The active-site face of thioredoxin, a small disulfide reductase, poses a problem of mixed chemistry. An exposed tryptophan and a few aliphatic side chains lie among amides, charged groups and loop backbone, so a binder must cover nonpolar surface without leaving polar groups stripped of water and unpaired. The target here is a thioredoxin from the Bacteroidota/Chlorobiota group, and the binder is an 82-residue helical minibinder. All structures and binding effects described below are computed predictions rather than measurements.

Target sequence: MGKAIEINDSNFDQIIAGDQPVMIDFWADWCGPCKIIAPAVEELAADFEGKAIVGKLDVQNNSQIPHRFGIRNIPTLLIFKNGQVIDKQVGVAPKAILAQKLNAAMEESVK

Starting binder sequence: SAFIARAHELLRLFIKYARELVAAGDHRELRRALRSFLRFARRLGLYREVFGGEESEQNPEISPEQRALQRELRRMVRRYLQ

Modelled complex:
């Protein structure tokens, strides 16, 4: 059972408004590389439960958020802290690299 | 027209991926991705807006970029799904 939160055009703003970092995986069913990273994203959601929010956004069913953030490639993962994008991964990356980005986001100043 | 804007966004993302598959010579994955994209476009009610055709070429709401992407999609379908 996956731990990643379903993020959509309607709940996005509420999710990123909190104090915890948020990692969002932008994906689509036709995207082979998106399927390659999906297990890592689910593991990160479990690993960071209570420390960061890890979610997924299906660009086929949600157009507003991908447009707002200029998503030109998938998979793309955006990391938010305090409502702002502070890091980005375009394309496939190992779980360890994604975890490093989340850990770094947890250490960002709260200013 | 929300349908036109949504189709444009999806088409841009898909064609970016499809071009990479063409460049890599990965025609098996390209055919799978084309079929999957078109199936989802039909399910989402966006097929006409992503595939286009003569009516699309005359529709002033469809940008030159979207028309070019539609033509590219149609060329790929003819070449790889034929």
């Amino acid at each position: 059972m996956g731990k990643a939160i379903e993020i959509n055009d309607s709940n996005f703003d509420q999710i990123i408004a909190g104090d915890q970092p948020v990692m969002i995986d932008f994906w689509a069913d036709w995207c082979g590389p998106c399927k390659i990273i999906a297990p890592a994203v689910e593991e990160l959601a479990a690993d960071f439960e209570g420390k960061a929010i890890v979610g997924k956004l299906d660009v086929q069913n949600n157009s507003q958020i991908p447009h707002r953030f200029g998503i030109r490639n998938i998979p793309t993962l955006l990391i938010f802290k305090n409502g702002q994008v502070i890091d980005k991964q375009v394309g496939v990356a190992p779980k360890a690299i994604l975890a490093q980005k989340l850990n770094a986001a947890m250490e960002e100043s709260v200013k | 027209s929300a349908f036109i804007a949504r189709a444009h966004e999806l088409l841009r993302l898909f064609i970016k991926y499809a071009r990479e598959l063409v460049a890599a010579g990965d025609h098996r994955e390209l055919r799978r991705a084309l079929r999957s994209f078109l199936r989802f476009a039909r399910r989402l009610g966006l097929y006409r807006e992503v595939f286009g055709g003569e009516e699309s070429e005359q529709n002033p709401e469809i940008s030159p970029e979207q028309r070019a992407l539609q033509r590219e999609l149609r060329r790929m379908v003819r070449r790889y799904l034929q």

Each candidate is compared with the parent sequence, the best design at that point, and mutations always refer to the binder.

## F14I

The mutation F14I, in the binder's first helix, is predicted to be damaging and is not retained. Both side chains rest against target Trp30, but isoleucine probably matches the flat indole less well than an aromatic ring does. Elsewhere, binder Leu13 loses contact with target Val59, while binder Ser36 gains a hydrogen bond to target Asp29.

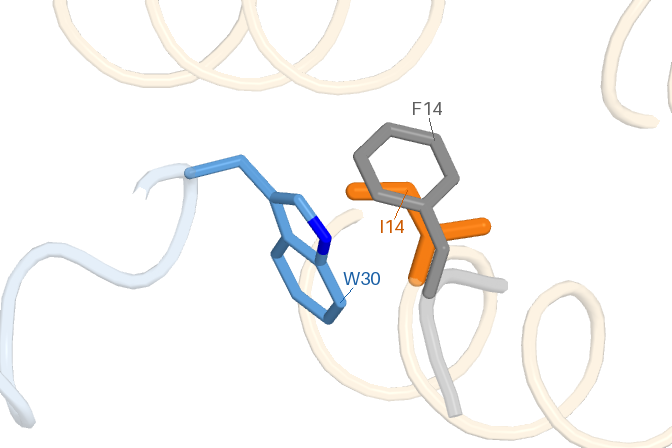
F14I beside target Trp30, with the old side chain in gray, the new one in orange and the target in blue. Each close-up shows one of several predicted models, with close polar atoms joined by dashes; a bond that most other predictions lack is treated as absent in the text.

## K16N

With K16N, also in helix 1, predicted binding is stronger. Lysine lies against target Asn73, whereas asparagine forms a hydrogen bond to the backbone of target Arg72. A short, neutral amide plausibly suits this loop better than a flexible cation close to an arginine. This candidate becomes the parent sequence.

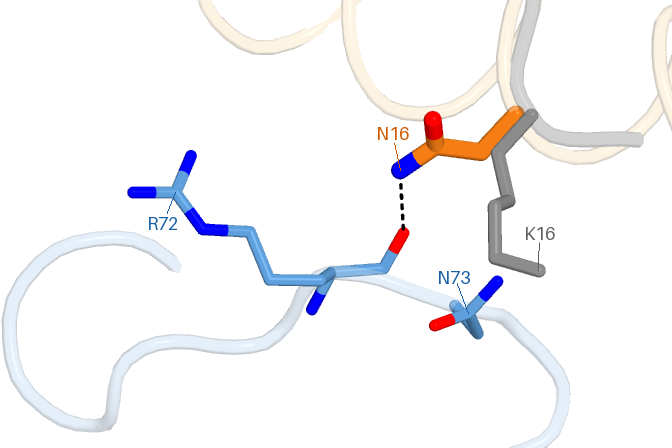
K16N with target Arg72 and Asn73.

## E29T/R32T

The helix 2 candidate E29T/R32T is expected to be a weaker binder and is set aside. Binder Glu29 only grazes target Trp30 and Gly32, while binder Arg32 donates a hydrogen bond to the Trp30 backbone despite the nearby positive charge of target Lys35. Neither threonine keeps a stable contact. Losing the hydrogen bond may contribute, but the two mutations are not tested separately.

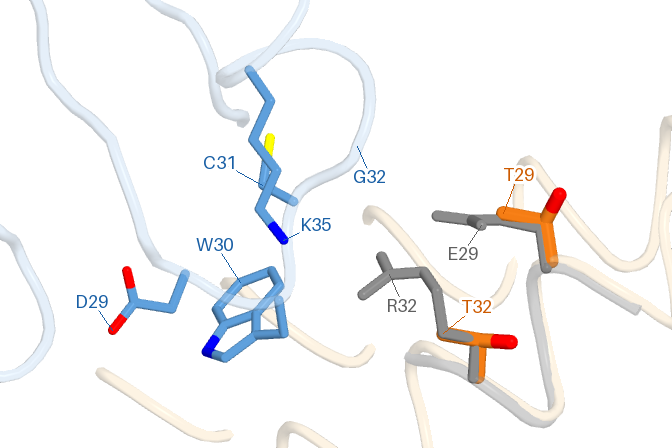
E29T/R32T with target Asp29, Trp30, Cys31, Gly32 and Lys35.

## Y17W

Predicted affinity is far lower with Y17W, so tyrosine stays. From helix 1, binder Tyr17 covers target Trp30, Cys31 and Pro33 and hydrogen-bonds to the backbone of Gly32. The variant cannot be placed reliably on the target, leaving its contacts unknown. Tryptophan lacks the phenolic hydroxyl and may be too broad for this space.

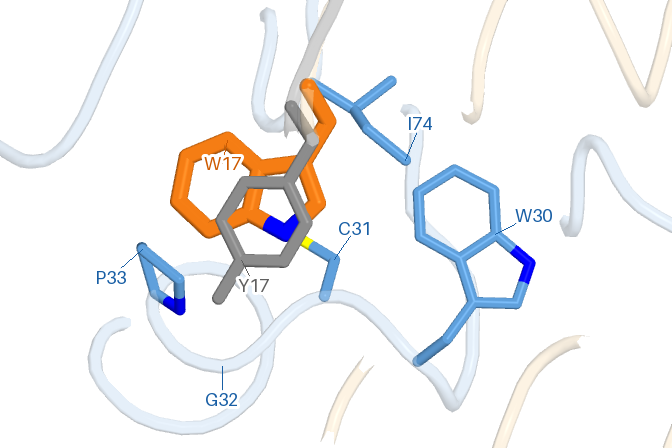
Y17W with target Trp30, Cys31, Gly32, Pro33 and Ile74.

## L10F

L10F, in helix 1, is predicted to be severely damaging, and the parent sequence stands. Leucine touches target Gln60, and phenylalanine keeps that contact while also reaching target Trp30. The contacts alone do not explain the loss, though a rigid ring could crowd the interface.

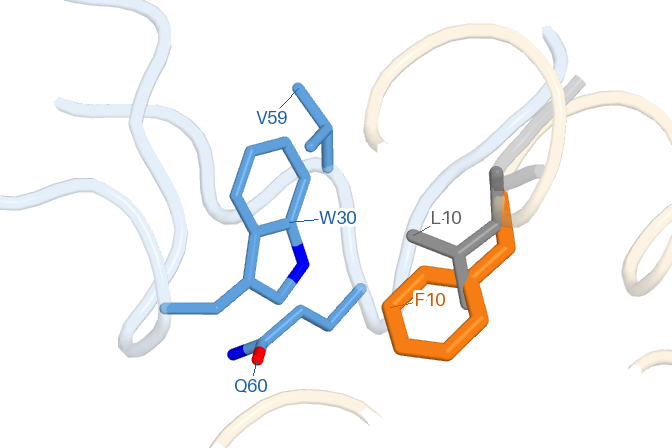
L10F with target Trp30, Val59 and Gln60.

## E9V

The helix 1 mutation E9V is predicted to be advantageous. Glutamate lies against target His67 and hydrogen-bonds to it; valine gives up that bond and sits against both Ser63 and His67 of the target. An exposed hydrogen bond competes with water, so compact packing without the cost of desolvating a carboxylate may be worth more. Val9 joins Asn16 in the parent sequence.

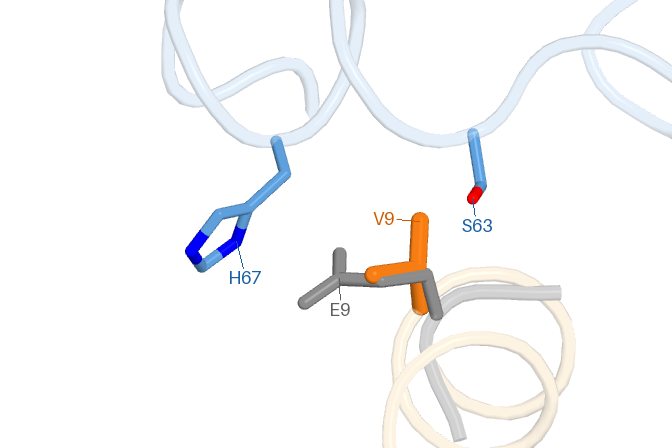
E9V with target Ser63 and His67.

## E20T

E20T leaves predicted binding essentially unchanged and is not adopted. Binder Glu20, in helix 1, only brushes target Asn73, and threonine makes no lasting contact, as befits a peripheral position. Binder Leu13 also loses its contact with target Trp30, at no evident cost.

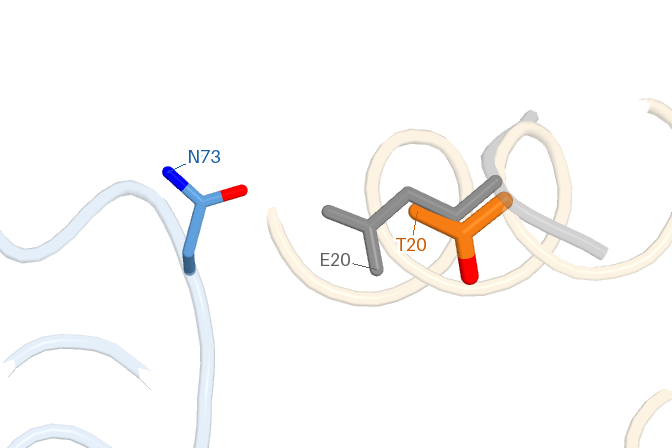
E20T with target Asn73.

## A2L/V9N

For A2L/V9N, both in helix 1, predicted binding is weaker, and neither mutation is kept. Position 2 has no persistent target contact as either alanine or leucine. At position 9, asparagine only skims target Ser63 and His67, against which valine sits closely. That loosening is the likelier cause, although an effect of Leu2 cannot be excluded.

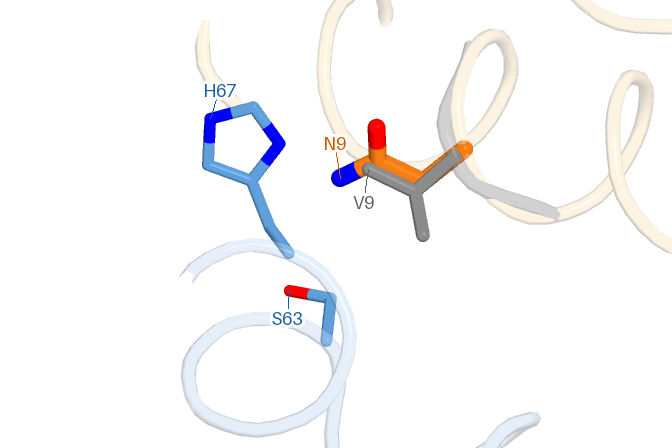
V9N with target Ser63 and His67.

## L13D

The L13D candidate is expected to be a much weaker binder and is discarded. Binder Leu13 projects from helix 1 into the middle of the site, among target Trp30, Val59, Ile71, Arg72 and Asn73. No dependable bound arrangement emerges for the variant. Presumably aspartate both removes nonpolar packing and demands the costly burial of a charge.

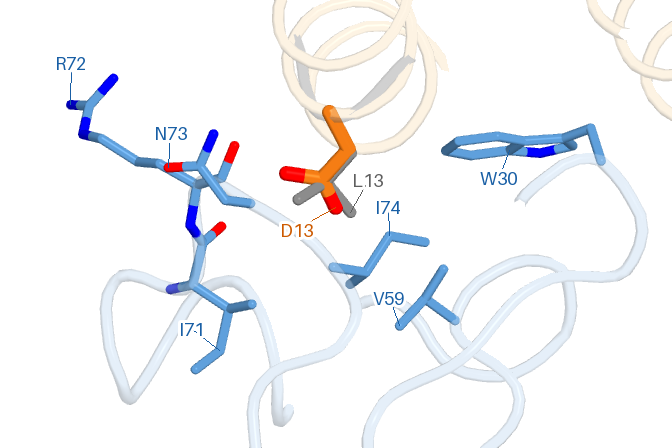
L13D, laid onto the pose of the parent sequence, with target Trp30, Val59 and Ile71 through Ile74.

## R6Y

With R6Y, early in helix 1, predicted affinity is much lower, and arginine remains. Arginine leans on target Ser63, whereas tyrosine contacts target Gln60, Asn61 and Ser63 and hydrogen-bonds to the backbone of the first two. These added interactions do not account for the result, and they show that a more extensively connected residue need not improve a design.

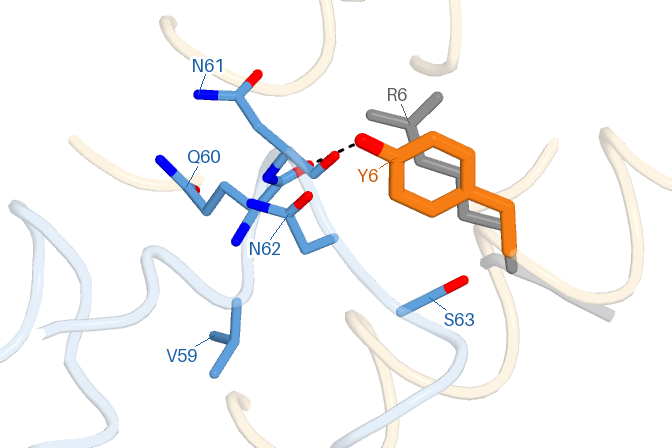
R6Y with the target segment from Val59 to Ser63.

## L10I

L10I is predicted to be tolerated, with no clear gain, so the parent sequence keeps leucine. Binder Leu10 here meets target Val59 and Gln60, while isoleucine meets only Gln60. Taken with L10F, this suggests that modest size and aliphatic character matter more than the exact branching.

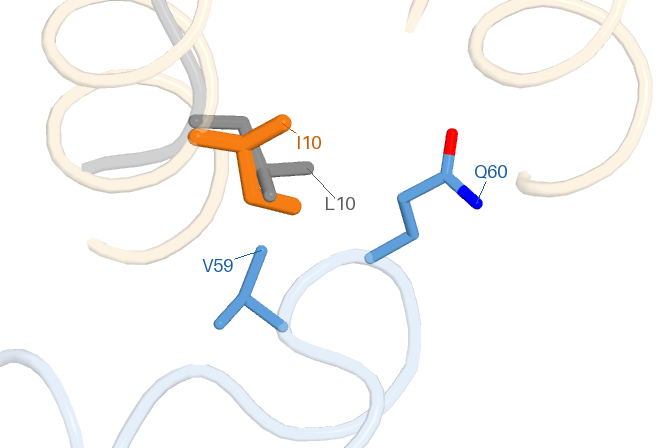
L10I with target Val59 and Gln60.

## R12I/F40S

The candidate R12I/F40S, which alters helices 1 and 2, is expected to be a stronger binder. Binder Ile12 preserves the contact with target Arg72 while removing a positive charge from beside it. Binder Phe40 lies over target Asp29 and Gln60; serine instead hydrogen-bonds to Gln60, and binder Arg43 gains a salt bridge to Asp29. Relief of repulsion and better polar pairing are both plausible contributions, and neither mutation can be credited alone. Both enter the parent sequence.

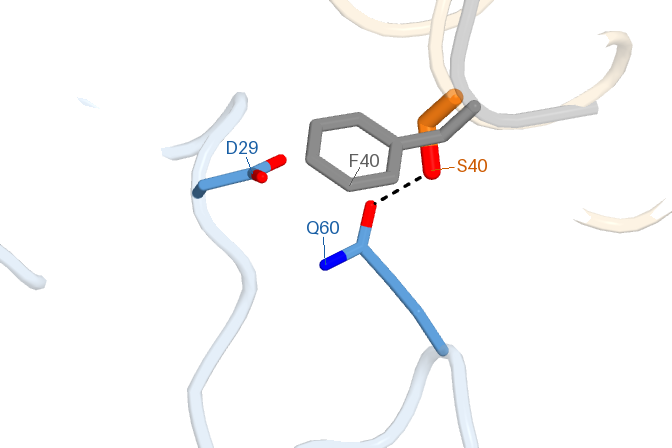
F40S with target Asp29 and Gln60.

## F37G

Predicted affinity is about the same with F37G, in helix 2, which is not carried forward. Phenylalanine presses against target Trp30, which glycine scarcely reaches, and binder Leu13 also loses touch with that tryptophan. Binder Ser40 gains a hydrogen bond to target Asp29, which may compensate, or the ring may simply contribute little.

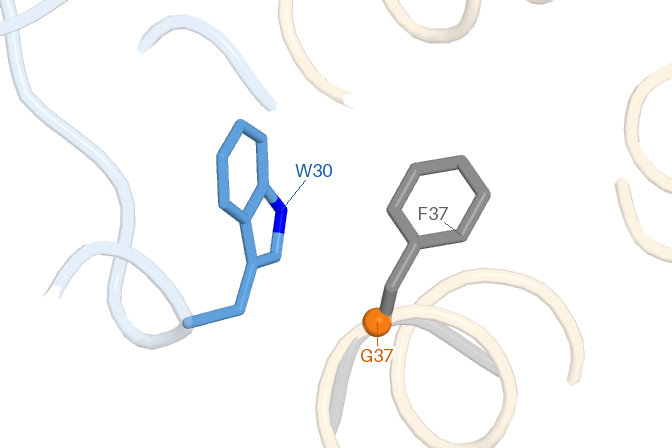
F37G with target Trp30.

## I12M

I12M makes no appreciable difference to predicted binding, and isoleucine is retained. Both side chains lie along target Arg72, suggesting that this helix 1 position accepts uncharged, nonpolar groups of different shapes.

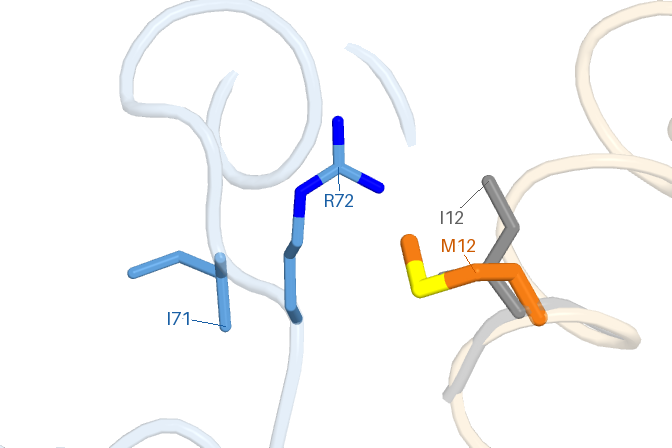
I12M with target Ile71 and Arg72.

## R6A/A33R

The pair R6A/A33R is predicted to be tolerated but does not displace the parent sequence. Binder Ala6 keeps only a trace of the contact with target Ser63. In helix 2, Ala33 grazes target Trp30, and arginine extends this faint contact to Asp29, Gly32 and Lys35. Binder Leu13 exchanges target Trp30 for Ile74, while binder Arg32 loses both its bond to the Trp30 backbone and its unfavorable proximity to Lys35. These changes may offset one another.

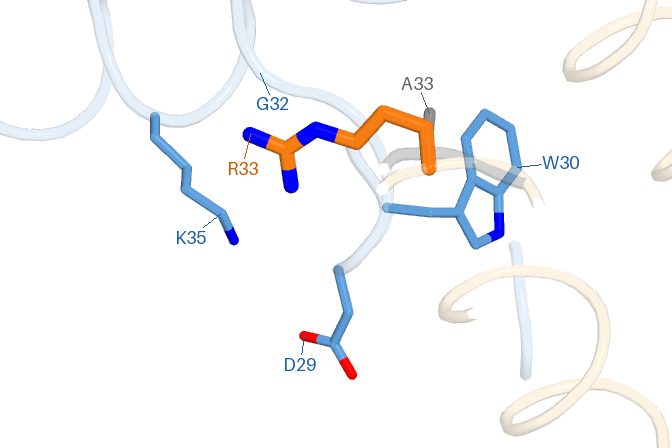
A33R with target Asp29, Trp30, Gly32 and Lys35.

## F37N/E65W

Predicted binding is weaker for F37N/E65W, and the pair is dropped. Binder Asn37 still contacts target Trp30, as phenylalanine does. Binder Glu65, in helix 5, is marginally in touch with target Arg72, and tryptophan there finds no regular partner. Since glycine is tolerated at position 37, loss of the ring seems an insufficient explanation; a polar amide against the indole, the change at position 65, or both could be responsible.

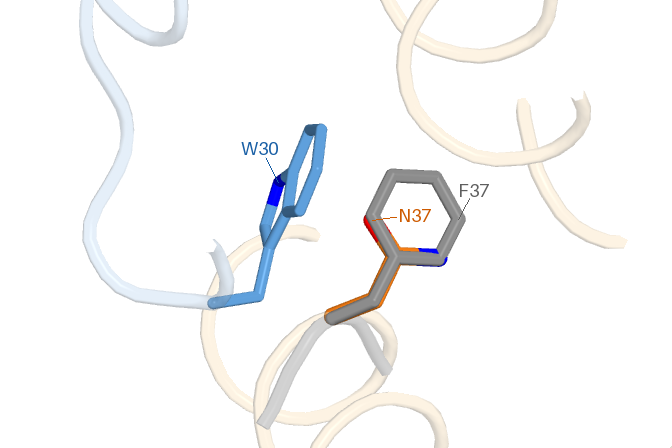
F37N with target Trp30.

## R6T

R6T is expected to bind about as well as the parent sequence, which is left unchanged. Threonine maintains the contact that arginine makes with target Ser63 and adds a hydrogen bond to it. Competition from water may explain why that bond brings no clear benefit.

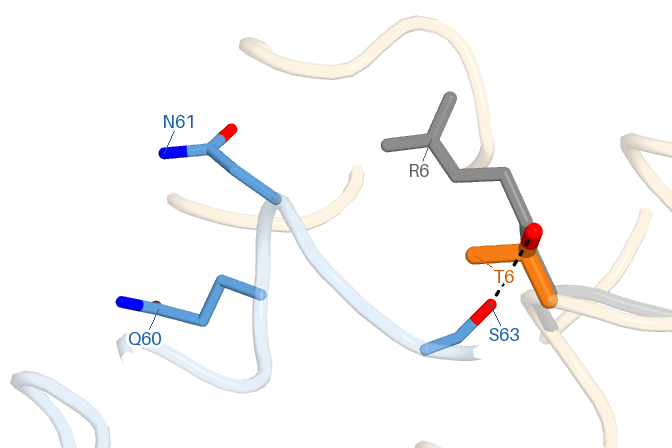
R6T with target Gln60, Asn61 and Ser63.

## The resulting design and the preferences of the site

The best design carries E9V/R12I/K16N/F40S. Its predicted binding is far stronger than that of the starting sequence, and its interface is modelled with confidence.

Final binder sequence: SAFIARAHVLLILFINYARELVAAGDHRELRRALRSFLRSARRLGLYREVFGGEESEQNPEISPEQRALQRELRRMVRRYLQ

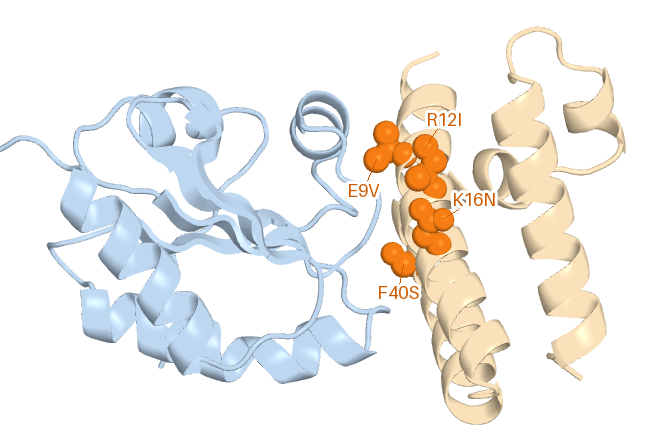
The final complex, with the target in pale blue, the binder in pale orange and the side chains that differ from the start as orange spheres.

The predictions favor an interface carried by helix 1. At its center are a medium aliphatic residue at position 10, leucine at 13, phenylalanine at 14 and tyrosine at 17, which together cover target Trp30 and the surrounding loops. Around them, the preferred residues are valine at 9 near target Ser63, asparagine at 16 for the backbone of target Arg72, and isoleucine or methionine at 12 beside that arginine. The preference at 12 is established only together with serine at 40, in an arrangement where helix 2 offers polar partners to target Gln60 and Asp29.

The predictions disfavor aspartate at binder position 13, isoleucine at 14, and the bulky aromatic replacements tyrosine at 6, phenylalanine at 10 and tryptophan at 17. On the weaker evidence of paired mutations, they also argue against asparagine at 9 or 37 and threonines at 29 and 32. Positions 6, 20 and 37 accept smaller residues. Overall, the modelled site favors closely sized nonpolar side chains at the center and compatible polarity and charge at the rim.